The antibody covered a largely helical surface of the ParE toxin, from an actinomycete parDE type II toxin-antitoxin system. Hydrophobic side chains lay among acidic and polar ones there, next to the toxin's N-terminal strand.

Target sequence: MYTVGISKQVDEQIAALPAEALATFHEAIVFLQVAPWNGNPFVGERPDAPMRTQTFGDGGRGMVTYLIIEYRRLVEIIQVTWYG

Starting Fv: VH: EVQLQESGPSLVKPSQTLSLTCSVTGDYITYELLSWIRKFPGNKLEYMGYILGSRNTFYHPSLKSRISITRDTSKNQYYLQLNSVTTEDTATYYCARGFGDYWGQGTSVTVSS VL: DIVLTQSPATLSVTPGDSVSLSCRASQSVKKYLHWYQQKSHESPRLLIKYGSTLESGIPSRFSGSGSGTDFTLSINSVETEDFGMYFCQQLRSFPVTFGGGTKLEIK

Predicted starting complex, target first:
């Protein structure tokens, strides 16, 4: 499994999620710990790039952008966005 | 590698607040997810909740009204507070990296008059 | 809450036997299920992650299978060090829950 890390900026982005989004965010965290390479490559990146995205929430209204640091078994969340 | 050590009182009186500390040493990652889990007499495990970052907490619904999980990044420490304890809170308490990647040693807490 | 039911509650075996432990979920957890071992006076140790992935440093005699609601932990040729408690844990839905455990003991 991977360790999930966040920055202060991401900490604040998660705290600002509405209650409905927060309830679905747990599944995104679990996904990042277990299978982070199954996410989509970030826009414009190669298929094997370590910067990736994963949607969450009903209708894919949430998105997590993250970086896989494989040699440390670490997933760093770069941004959390809610299209509400 | 990361090491986890729980500490706190082994005996707490009913209606008081249980306060535990998880000290993190070794290859520390700022803001990583940390869980609190307890094991009741009879080998029943309960996942109490987790903290991600400095303040994003997820608590078991049965504990939500009386649990608090916090952290102090300058000390590499995480904290569990459980208010208004009863004898049913008697358990071994663990902190764990992630959802159970690595567990601390555990600390035994008895709630008794 | 997703309830995990482990069976049997106790399994008595002789070293060298092969065994299977069951974990059933009240609703689908996909592959978001982990297996832990806890020996007497020790903390739990992660054995199997994501239904079937062996954790680093765990002997290959341990294996996991299943998805959805039915999961199995298998131990091929039990060794004396394997006796203890085994727990399953689901991570798909909050709250995270554990099974009631299976005690593996010497016959």
């Amino acid at each position: 499994m991977y360790t999930v890390g966040i920055s202060k900026q991401v900490d604040e982005q998660i705290a600002a999620l509405p209650a409905e989004a927060l309830a679905t965010f747990h599944e995104a965290i679990v996904f990042l710990q277990v299978a982070p390479w199954n996410g989509n490559p970030f826009v414009g990146e190669r298929p094997d790039a370590p910067m990736r995205t994963q949607t969450f929430g009903d209708g894919g209204r949430g998105m997590v952008t993250y970086l896989i640091i494989e040699y440390r078994r670490l997933v760093e969340i770069i941004q959390v966005t809610w299209y509400g | 590698e990361v090491q986890l050590q729980e500490s706190g009182p082994s005996l707490v009186k009913p209606s008081q607040t249980l306060s535990l500390t998880c000290s993190v040493t070794g290859d520390y990652i700022t803001y990583e997810l940390l869980s609190w889990i307890r094991k009741f007499p009879g080998n029943k495990l309960e996942y109490m909740g987790y903290i991600l970052g400095s303040r994003n907490t997820f608590y078991h619904p049965s504990l939500k009204s009386r649990i608090s999980i916090t952290r102090d990044t300058s000390k590499n420490q995480y904290y569990l507070q459980l208010n208004s304890v009863t004898t049913e809170d008697t358990a071994t308490y663990y902190c764990a990296r992630g959802f159970g990647d690595y567990w601390g040693q555990g600390t035994s807490v008895t709630v008794s008059s | 809450d997703i309830v995990l039911t482990q069976s049997p509650a106790t399994l008595s075996v002789t070293p060298g036997d092969s065994v299977s432990l069951s974990c059933r979920a009240s609703q689908s957890v996909k592959k978001y299920l982990h297996w832990y071992q806890q020996k007497s006076h020790e903390s739990p140790r992660l054995l199997i992650k994501y239904g079937s992935t062996l954790e680093s440093g765990i002997p290959s005699r341990f294996s996991g299978s299943g998805s959805g609601t039915d999961f199995t932990l298998s131990i091929n040729s039990v060794e004396t060090e394997d006796f203890g408690m085994y727990f399953c844990q689901q991570l798909r839905s909050f709250p995270v829950t554990f099974g009631g455990g299976t005690k593996l003991e010497i016959k």

Every structure and outcome here reflects how a prediction model saw the interface, not an experiment. Binder residues carry H: or L: for the heavy or light chain, target residues have no prefix, and numbering is sequential along each chain. Each design was built on and compared with the template, meaning the best design up to that point.

Design 1 combined H:L33F and H:F58L and ranked lower than the starting Fv. H:Leu33 in CDR-H1 had rested against Ile29, and H:Phe58 in CDR-H2 against Leu22. The variant could not be placed reliably, so crowding at the first site and a gap at the second were only possible explanations.

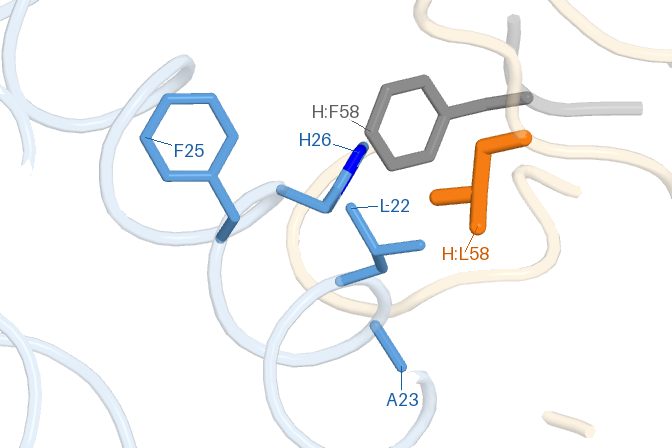
H:F58L near Leu22, Ala23, Phe25 and His26, with the old side chain gray, the new one orange and target residues blue. Throughout, dashed lines are the polar contacts of just the one model drawn; a bond that most other predictions lack is treated as absent in the text.

Design 2, H:R55S, was predicted to be neutral. The CDR-H2 arginine had only grazed Asp11 and Glu12, whereas serine hydrogen-bonded to Asp11. Elsewhere L:Arg92 gained a salt bridge to Glu27 and H:Tyr50 lost its packing against Ile29. These changes may have cancelled out, and the template stayed.

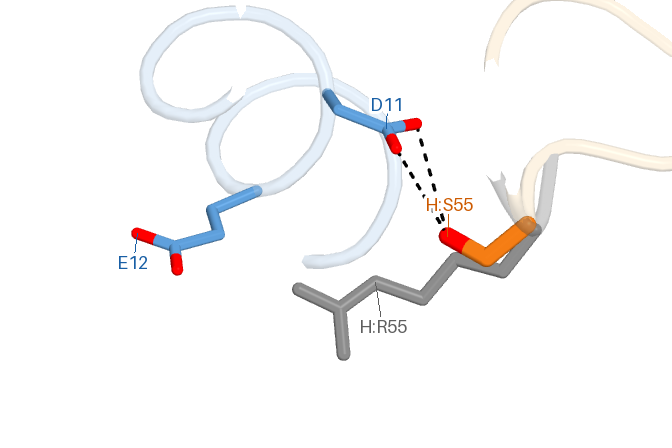
H:R55S beside Asp11 and Glu12.

With L:Y50L in design 3, the modelled interaction got stronger. Both side chains lay against Val34 from CDR-L2, so the smaller aliphatic leucine may simply have fitted that valine better. H:Tyr31 also picked up Gly5, and L:Lys49 no longer sat near the like charge of Arg73, although some heavy-chain packing at Thr3 disappeared. This became the template.

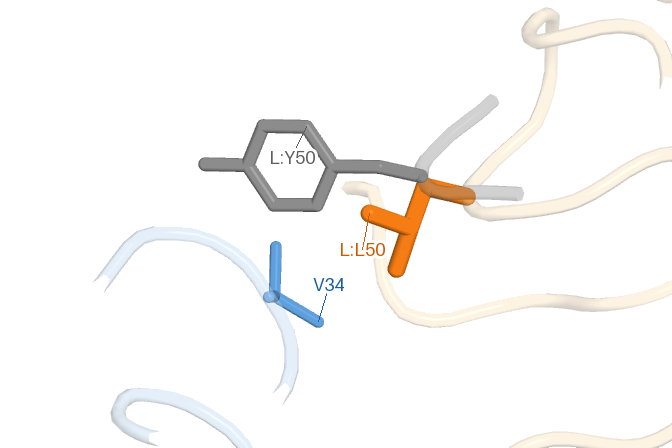
L:Y50L next to Val34.

Design 4 introduced L:L91S and L:F94L, and predicted affinity fell sharply. In CDR-L3, L:Leu91 had covered Val30 while its backbone hydrogen-bonded to His26, and L:Phe94 had leaned on that histidine. No dependable pose emerged. Shrinking both side chains plausibly removed nonpolar coverage of this helix, but their effects could not be separated.

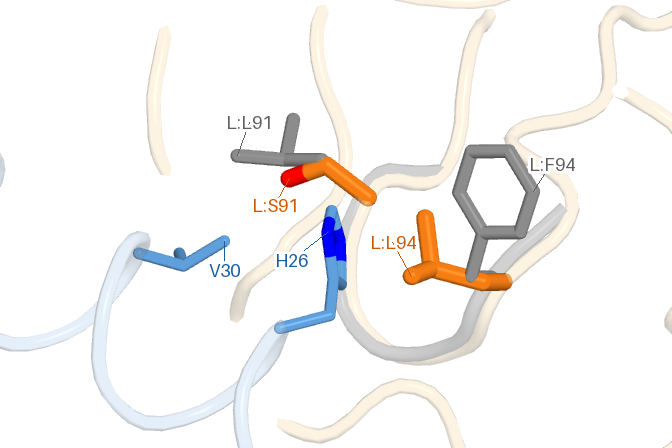
L:L91S and L:F94L laid onto the earlier design's pose, with His26 and Val30.

Design 5 brought together H:L33M, L:K49T and L:S93R and was predicted to be beneficial. L:Ser93 had scarcely reached His26, while arginine formed a salt bridge with Glu27. H:Met33 remained marginal near Ile29 and Gln33, and framework residue L:Thr49 kept the lysine's contact with Met1. The heavy chain also gained packing at Thr3 and Ala15. The charge pair was an appealing explanation, though this design did not isolate it. All three mutations were carried forward.

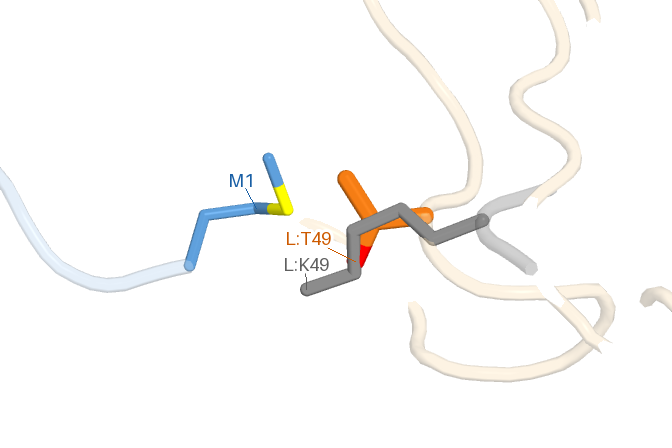
L:K49T beside Met1.

Design 6, with H:G53D, H:R97Y and L:F94V, ranked far lower. H:Gly53 had sat near Ile6 and Asp11, H:Arg97 had hydrogen-bonded to Thr3, and L:Phe94 had contacted His26. Placing a carboxylate near Asp11, replacing the arginine or removing the ring could each have hurt, but the new pose was too uncertain to tell.

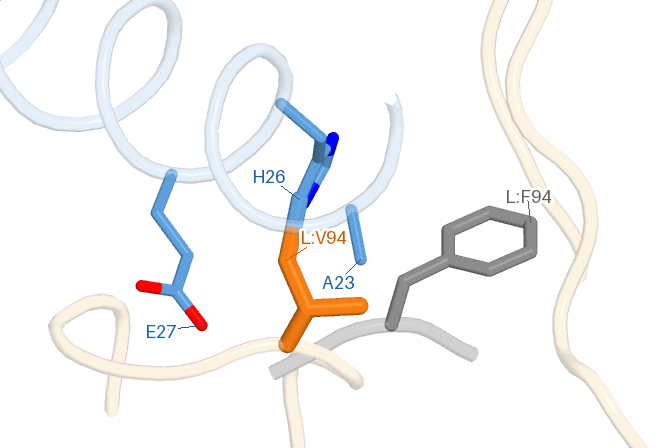
L:F94V with Ala23, His26 and Glu27.

The single mutation L:R92H in design 7 weakened the modelled interaction. Arginine had brushed His26 and Glu27, histidine brushed only His26, and H:Asn56 lost its packing with Ala15. Less positive charge near Glu27 might have mattered, although such faint contacts explained little.

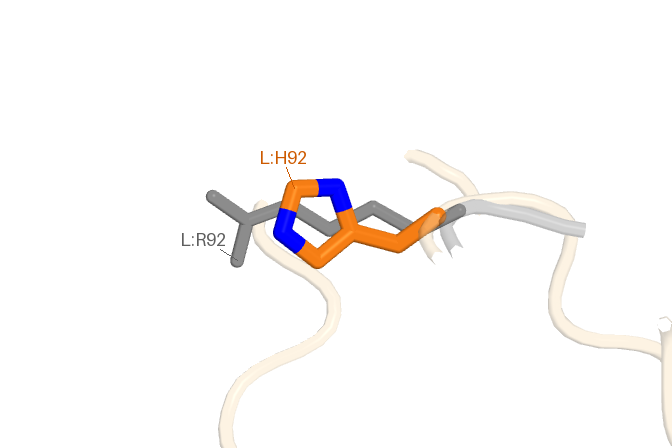
L:R92H, with no target residue close enough to be drawn.

Design 8 carried L:Y32F alone and was predicted to be deleterious. Without its hydroxyl, the CDR-L1 ring contacted Glu27 and Val30 instead of Val30 and Val34. Other residues gained contacts at Met1 and Val34, but CDR-H2 lost packing at Ile29 and Ala15, suggesting that the cost arose across the interface.

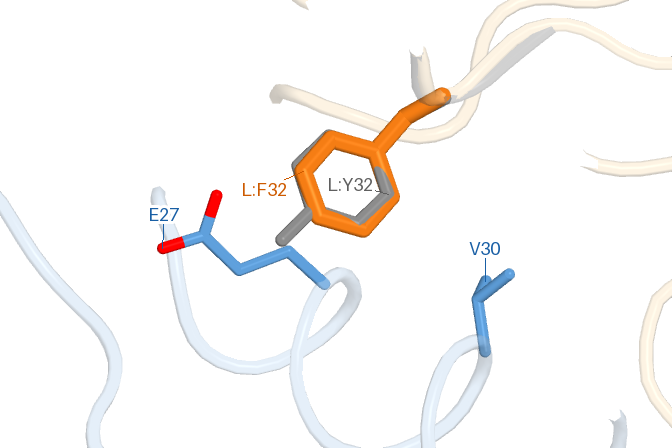
L:Y32F near Glu27 and Val30, with the old binder laid onto the new pose.

In design 9, L:R93T and L:V96H left predicted affinity about unchanged. Threonine gave up the salt bridge to Glu27, and position L:96 exchanged a glancing contact with His26 for one with Val30. However, L:Lys30 now paired with Glu27, which may have compensated for the missing arginine. Neither mutation was kept.

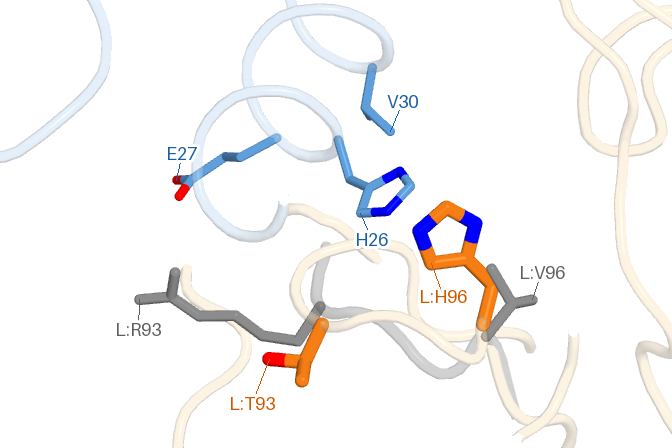
L:R93T and L:V96H with His26, Glu27 and Val30.

Design 10 paired H:L52M with H:F58Y, and the modelled interaction got much weaker. Methionine retained Ile29 and added Ile6, but tyrosine lay against His26 instead of the phenylalanine's partners, Leu22 and Phe25. H:Phe99 also lost His26, and L:Tyr32 lost Val30. A hydroxyl may have suited the nonpolar Leu22 patch poorly, though the methionine could have shared the blame.

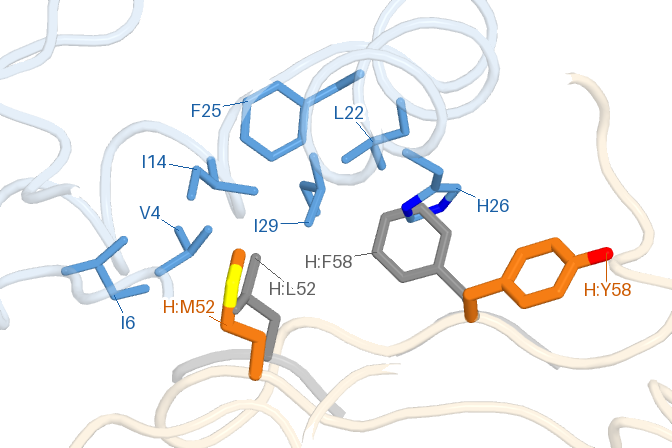
H:L52M and H:F58Y among Ile6, Leu22, Phe25, His26 and Ile29.

Design 11 contained H:L52F, H:F58W, H:R97L and L:F94H, a set predicted to be strongly deleterious. The original residues had engaged Ile29, the Leu22/Phe25 patch, Thr3 and His26, respectively. Larger rings may have overfilled the CDR-H2 sites, and leucine offered no side-chain hydrogen bond, but there was no trustworthy pose to check either idea.

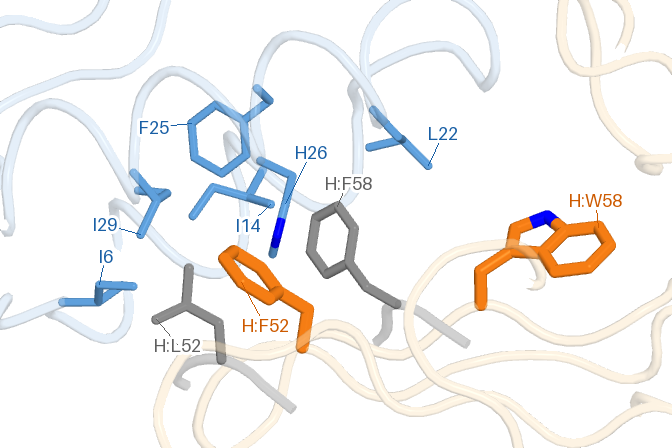
H:L52F and H:F58W with Ile6, Ile14, Leu22, Phe25, His26 and Ile29.

Predicted affinity fell with H:N56I and H:F99E in design 12. H:Asn56 had hydrogen-bonded to the Asp11 side chain and the backbones of Asp11 and Ala15, whereas isoleucine merely rested against Asp11 and Ile14. In CDR-H3, H:Phe99 had covered His26, Val30 and Gln33, which glutamate hardly reached. Either the lost hydrogen bonds or a charge facing Val30 could have been responsible.

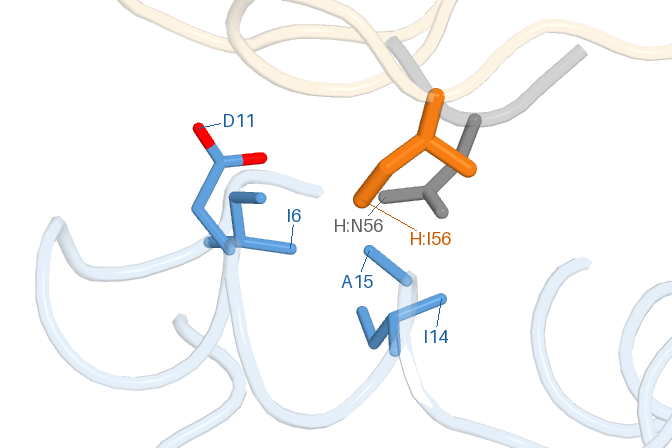
H:N56I near Ile6, Asp11, Ile14 and Ala15.

Design 13, H:Y31D plus L:R93Y, ranked below the template. H:Tyr31 had lain along Ile6 and Ser7, while the shorter aspartate only skimmed Val4 through Ile6. L:Tyr93 lost the Glu27 salt bridge and made little contact with His26, and the hydrogen bond from H:Tyr50 to His26 also vanished. Both substitutions may have contributed.

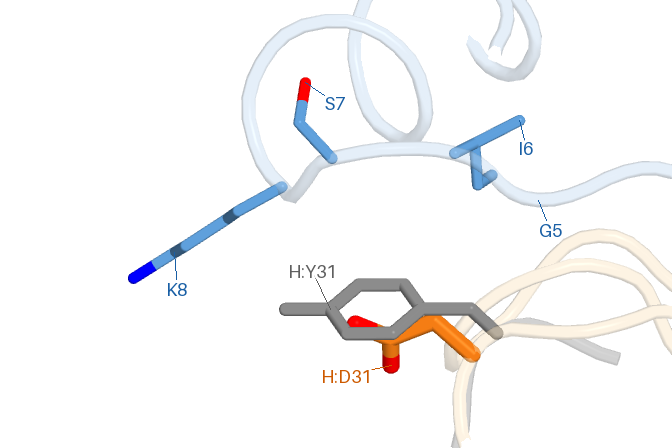
H:Y31D alongside Gly5, Ile6, Ser7 and Lys8.

Design 14 was the lone reversion L:R93S, and the modelled interaction got weaker. Serine returned to a faint contact with His26 in place of the salt bridge to Glu27. This isolated the arginine's contribution and, together with design 9, suggested that Glu27 favored a positive partner, which either CDR-L1 or CDR-L3 could supply.

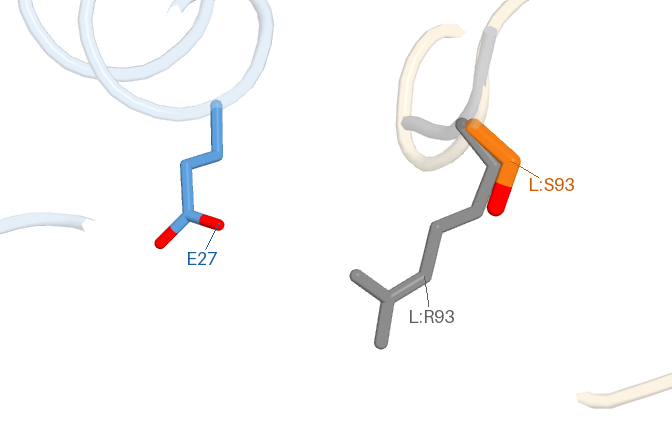
L:R93S beside Glu27.

Design 15 combined H:N56L, H:D101A, L:T53M and L:R92H, and predicted affinity rose. H:Leu56 gave up the asparagine's hydrogen bonds and nestled against Ile14, Phe25 and His26, so nonpolar packing apparently could replace that polar network. H:Ala101 lightly touched Met1 and Thr3, where aspartate had made no stable contact, and neither L:Met53 nor L:His92 engaged the target consistently. Elsewhere H:Glu32 gained a hydrogen bond to Thr3, while H:Phe58 lost Leu22. No one mutation could be credited, and all four entered the template, including L:R92H, which had ranked lower alone.

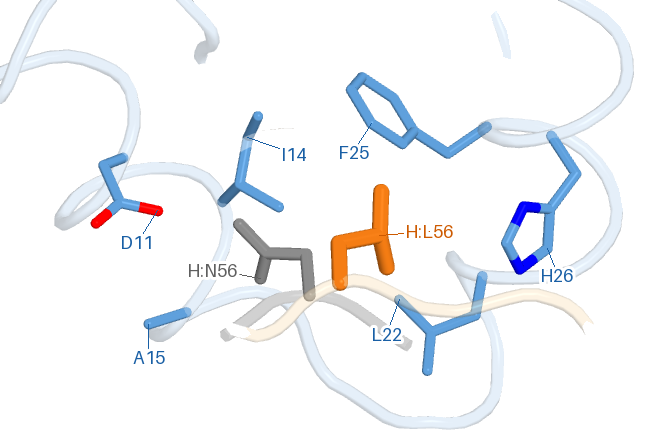
H:N56L among Asp11, Ile14, Ala15, Leu22, Phe25 and His26.

Design 16, with H:L34A and L:Y32F, ranked higher and became the template. Position H:34 had no lasting target contact before or after, while the L:32 ring moved from Val34 to Glu27 and Val30. The whole pose shifted: H:Arg55 formed a salt bridge with Asp11, H:Leu56 reached Ile6 and H:Tyr50 met Ile29, as H:Tyr31 left Ile6 and Ser7. Since L:Y32F alone had ranked lower in design 8, the difference presumably came from H:L34A, perhaps by reshaping CDR-H1, or from the mutations acquired in between.

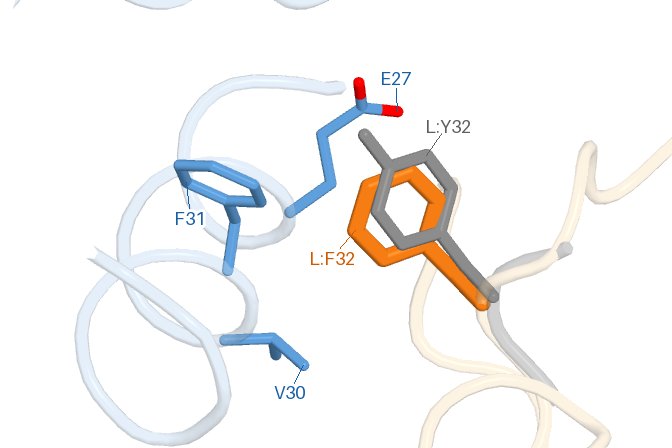
L:Y32F with Glu27, Val30 and Phe31, the old binder laid onto the new pose.

Design 17 made the mutations H:Y31N, L:E55R, L:R93K and L:F94V and was predicted to be deleterious. In the shifted pose, L:Arg93 had paired with Asp58 and lain across Ala23 and Thr24, and lysine kept all but Ala23. L:Val94 preserved the backbone hydrogen bond to Ala23 and the His26 contact, adding packing at Ala23. Positions H:31 and L:55 stayed peripheral. With so much retained, the contacts did not explain the drop.

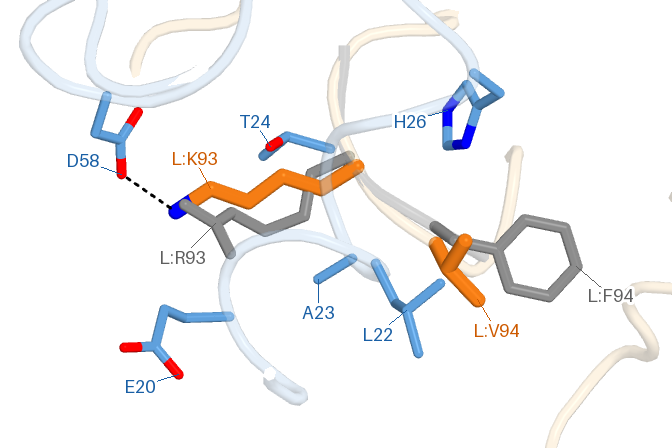
L:R93K and L:F94V near Ala23, Thr24, His26 and Asp58.

Design 16 was the best overall, ranking far above the start with a confidently predicted interface. It carried H:L33M, H:L34A, H:N56L, H:D101A, L:Y32F, L:K49T, L:Y50L, L:T53M, L:R92H and L:S93R.

Final Fv: VH: EVQLQESGPSLVKPSQTLSLTCSVTGDYITYEMASWIRKFPGNKLEYMGYILGSRLTFYHPSLKSRISITRDTSKNQYYLQLNSVTTEDTATYYCARGFGAYWGQGTSVTVSS VL: DIVLTQSPATLSVTPGDSVSLSCRASQSVKKFLHWYQQKSHESPRLLITLGSMLESGIPSRFSGSGSGTDFTLSINSVETEDFGMYFCQQLHRFPVTFGGGTKLEIK

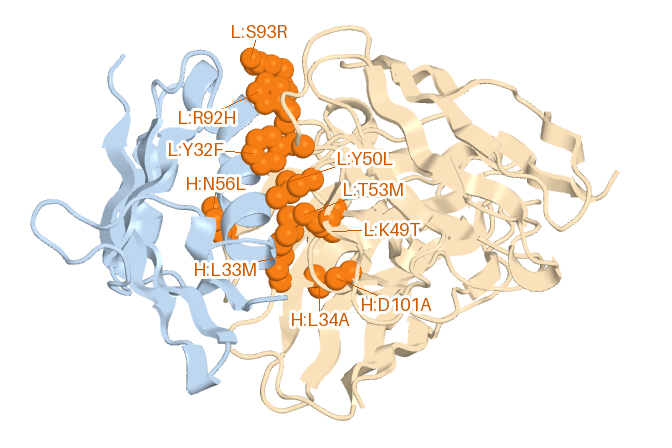
The final complex, with the target pale blue, the binder pale orange and side chains that differ from the start as orange spheres.

Overall, the predictions favored nonpolar coverage of the helix from Leu22 to Val34. Aromatic rings at H:50, H:58, H:99, L:32 and L:94 supplied much of it, with leucines at L:91 against Val30 and L:50 against Val34. Leucines at H:52 and H:56 covered the neighboring Ile6/Ile14 patch. Around that core, they favored positive partners for the target's acids (H:Arg55 for Asp11, L:Lys30 for Glu27 and L:Arg93 for Asp58), plus hydrogen bonds from L:His92 to Glu27 and Asp58 and from H:Glu32 to Thr3. Among the substitutions kept, L:Leu50 and L:Arg93 had the cleanest support, each from a single-mutation comparison in an earlier pose.

The predictions disfavored designs that replaced H:Phe58, H:Arg97 or L:Phe94, shrank L:Leu91, or put acids at H:31, H:53 or H:99, although all of those changes came with other mutations. They also cautioned against leaving Glu27 without a positive partner, and against discarding a mutation for good after seeing it on only one template.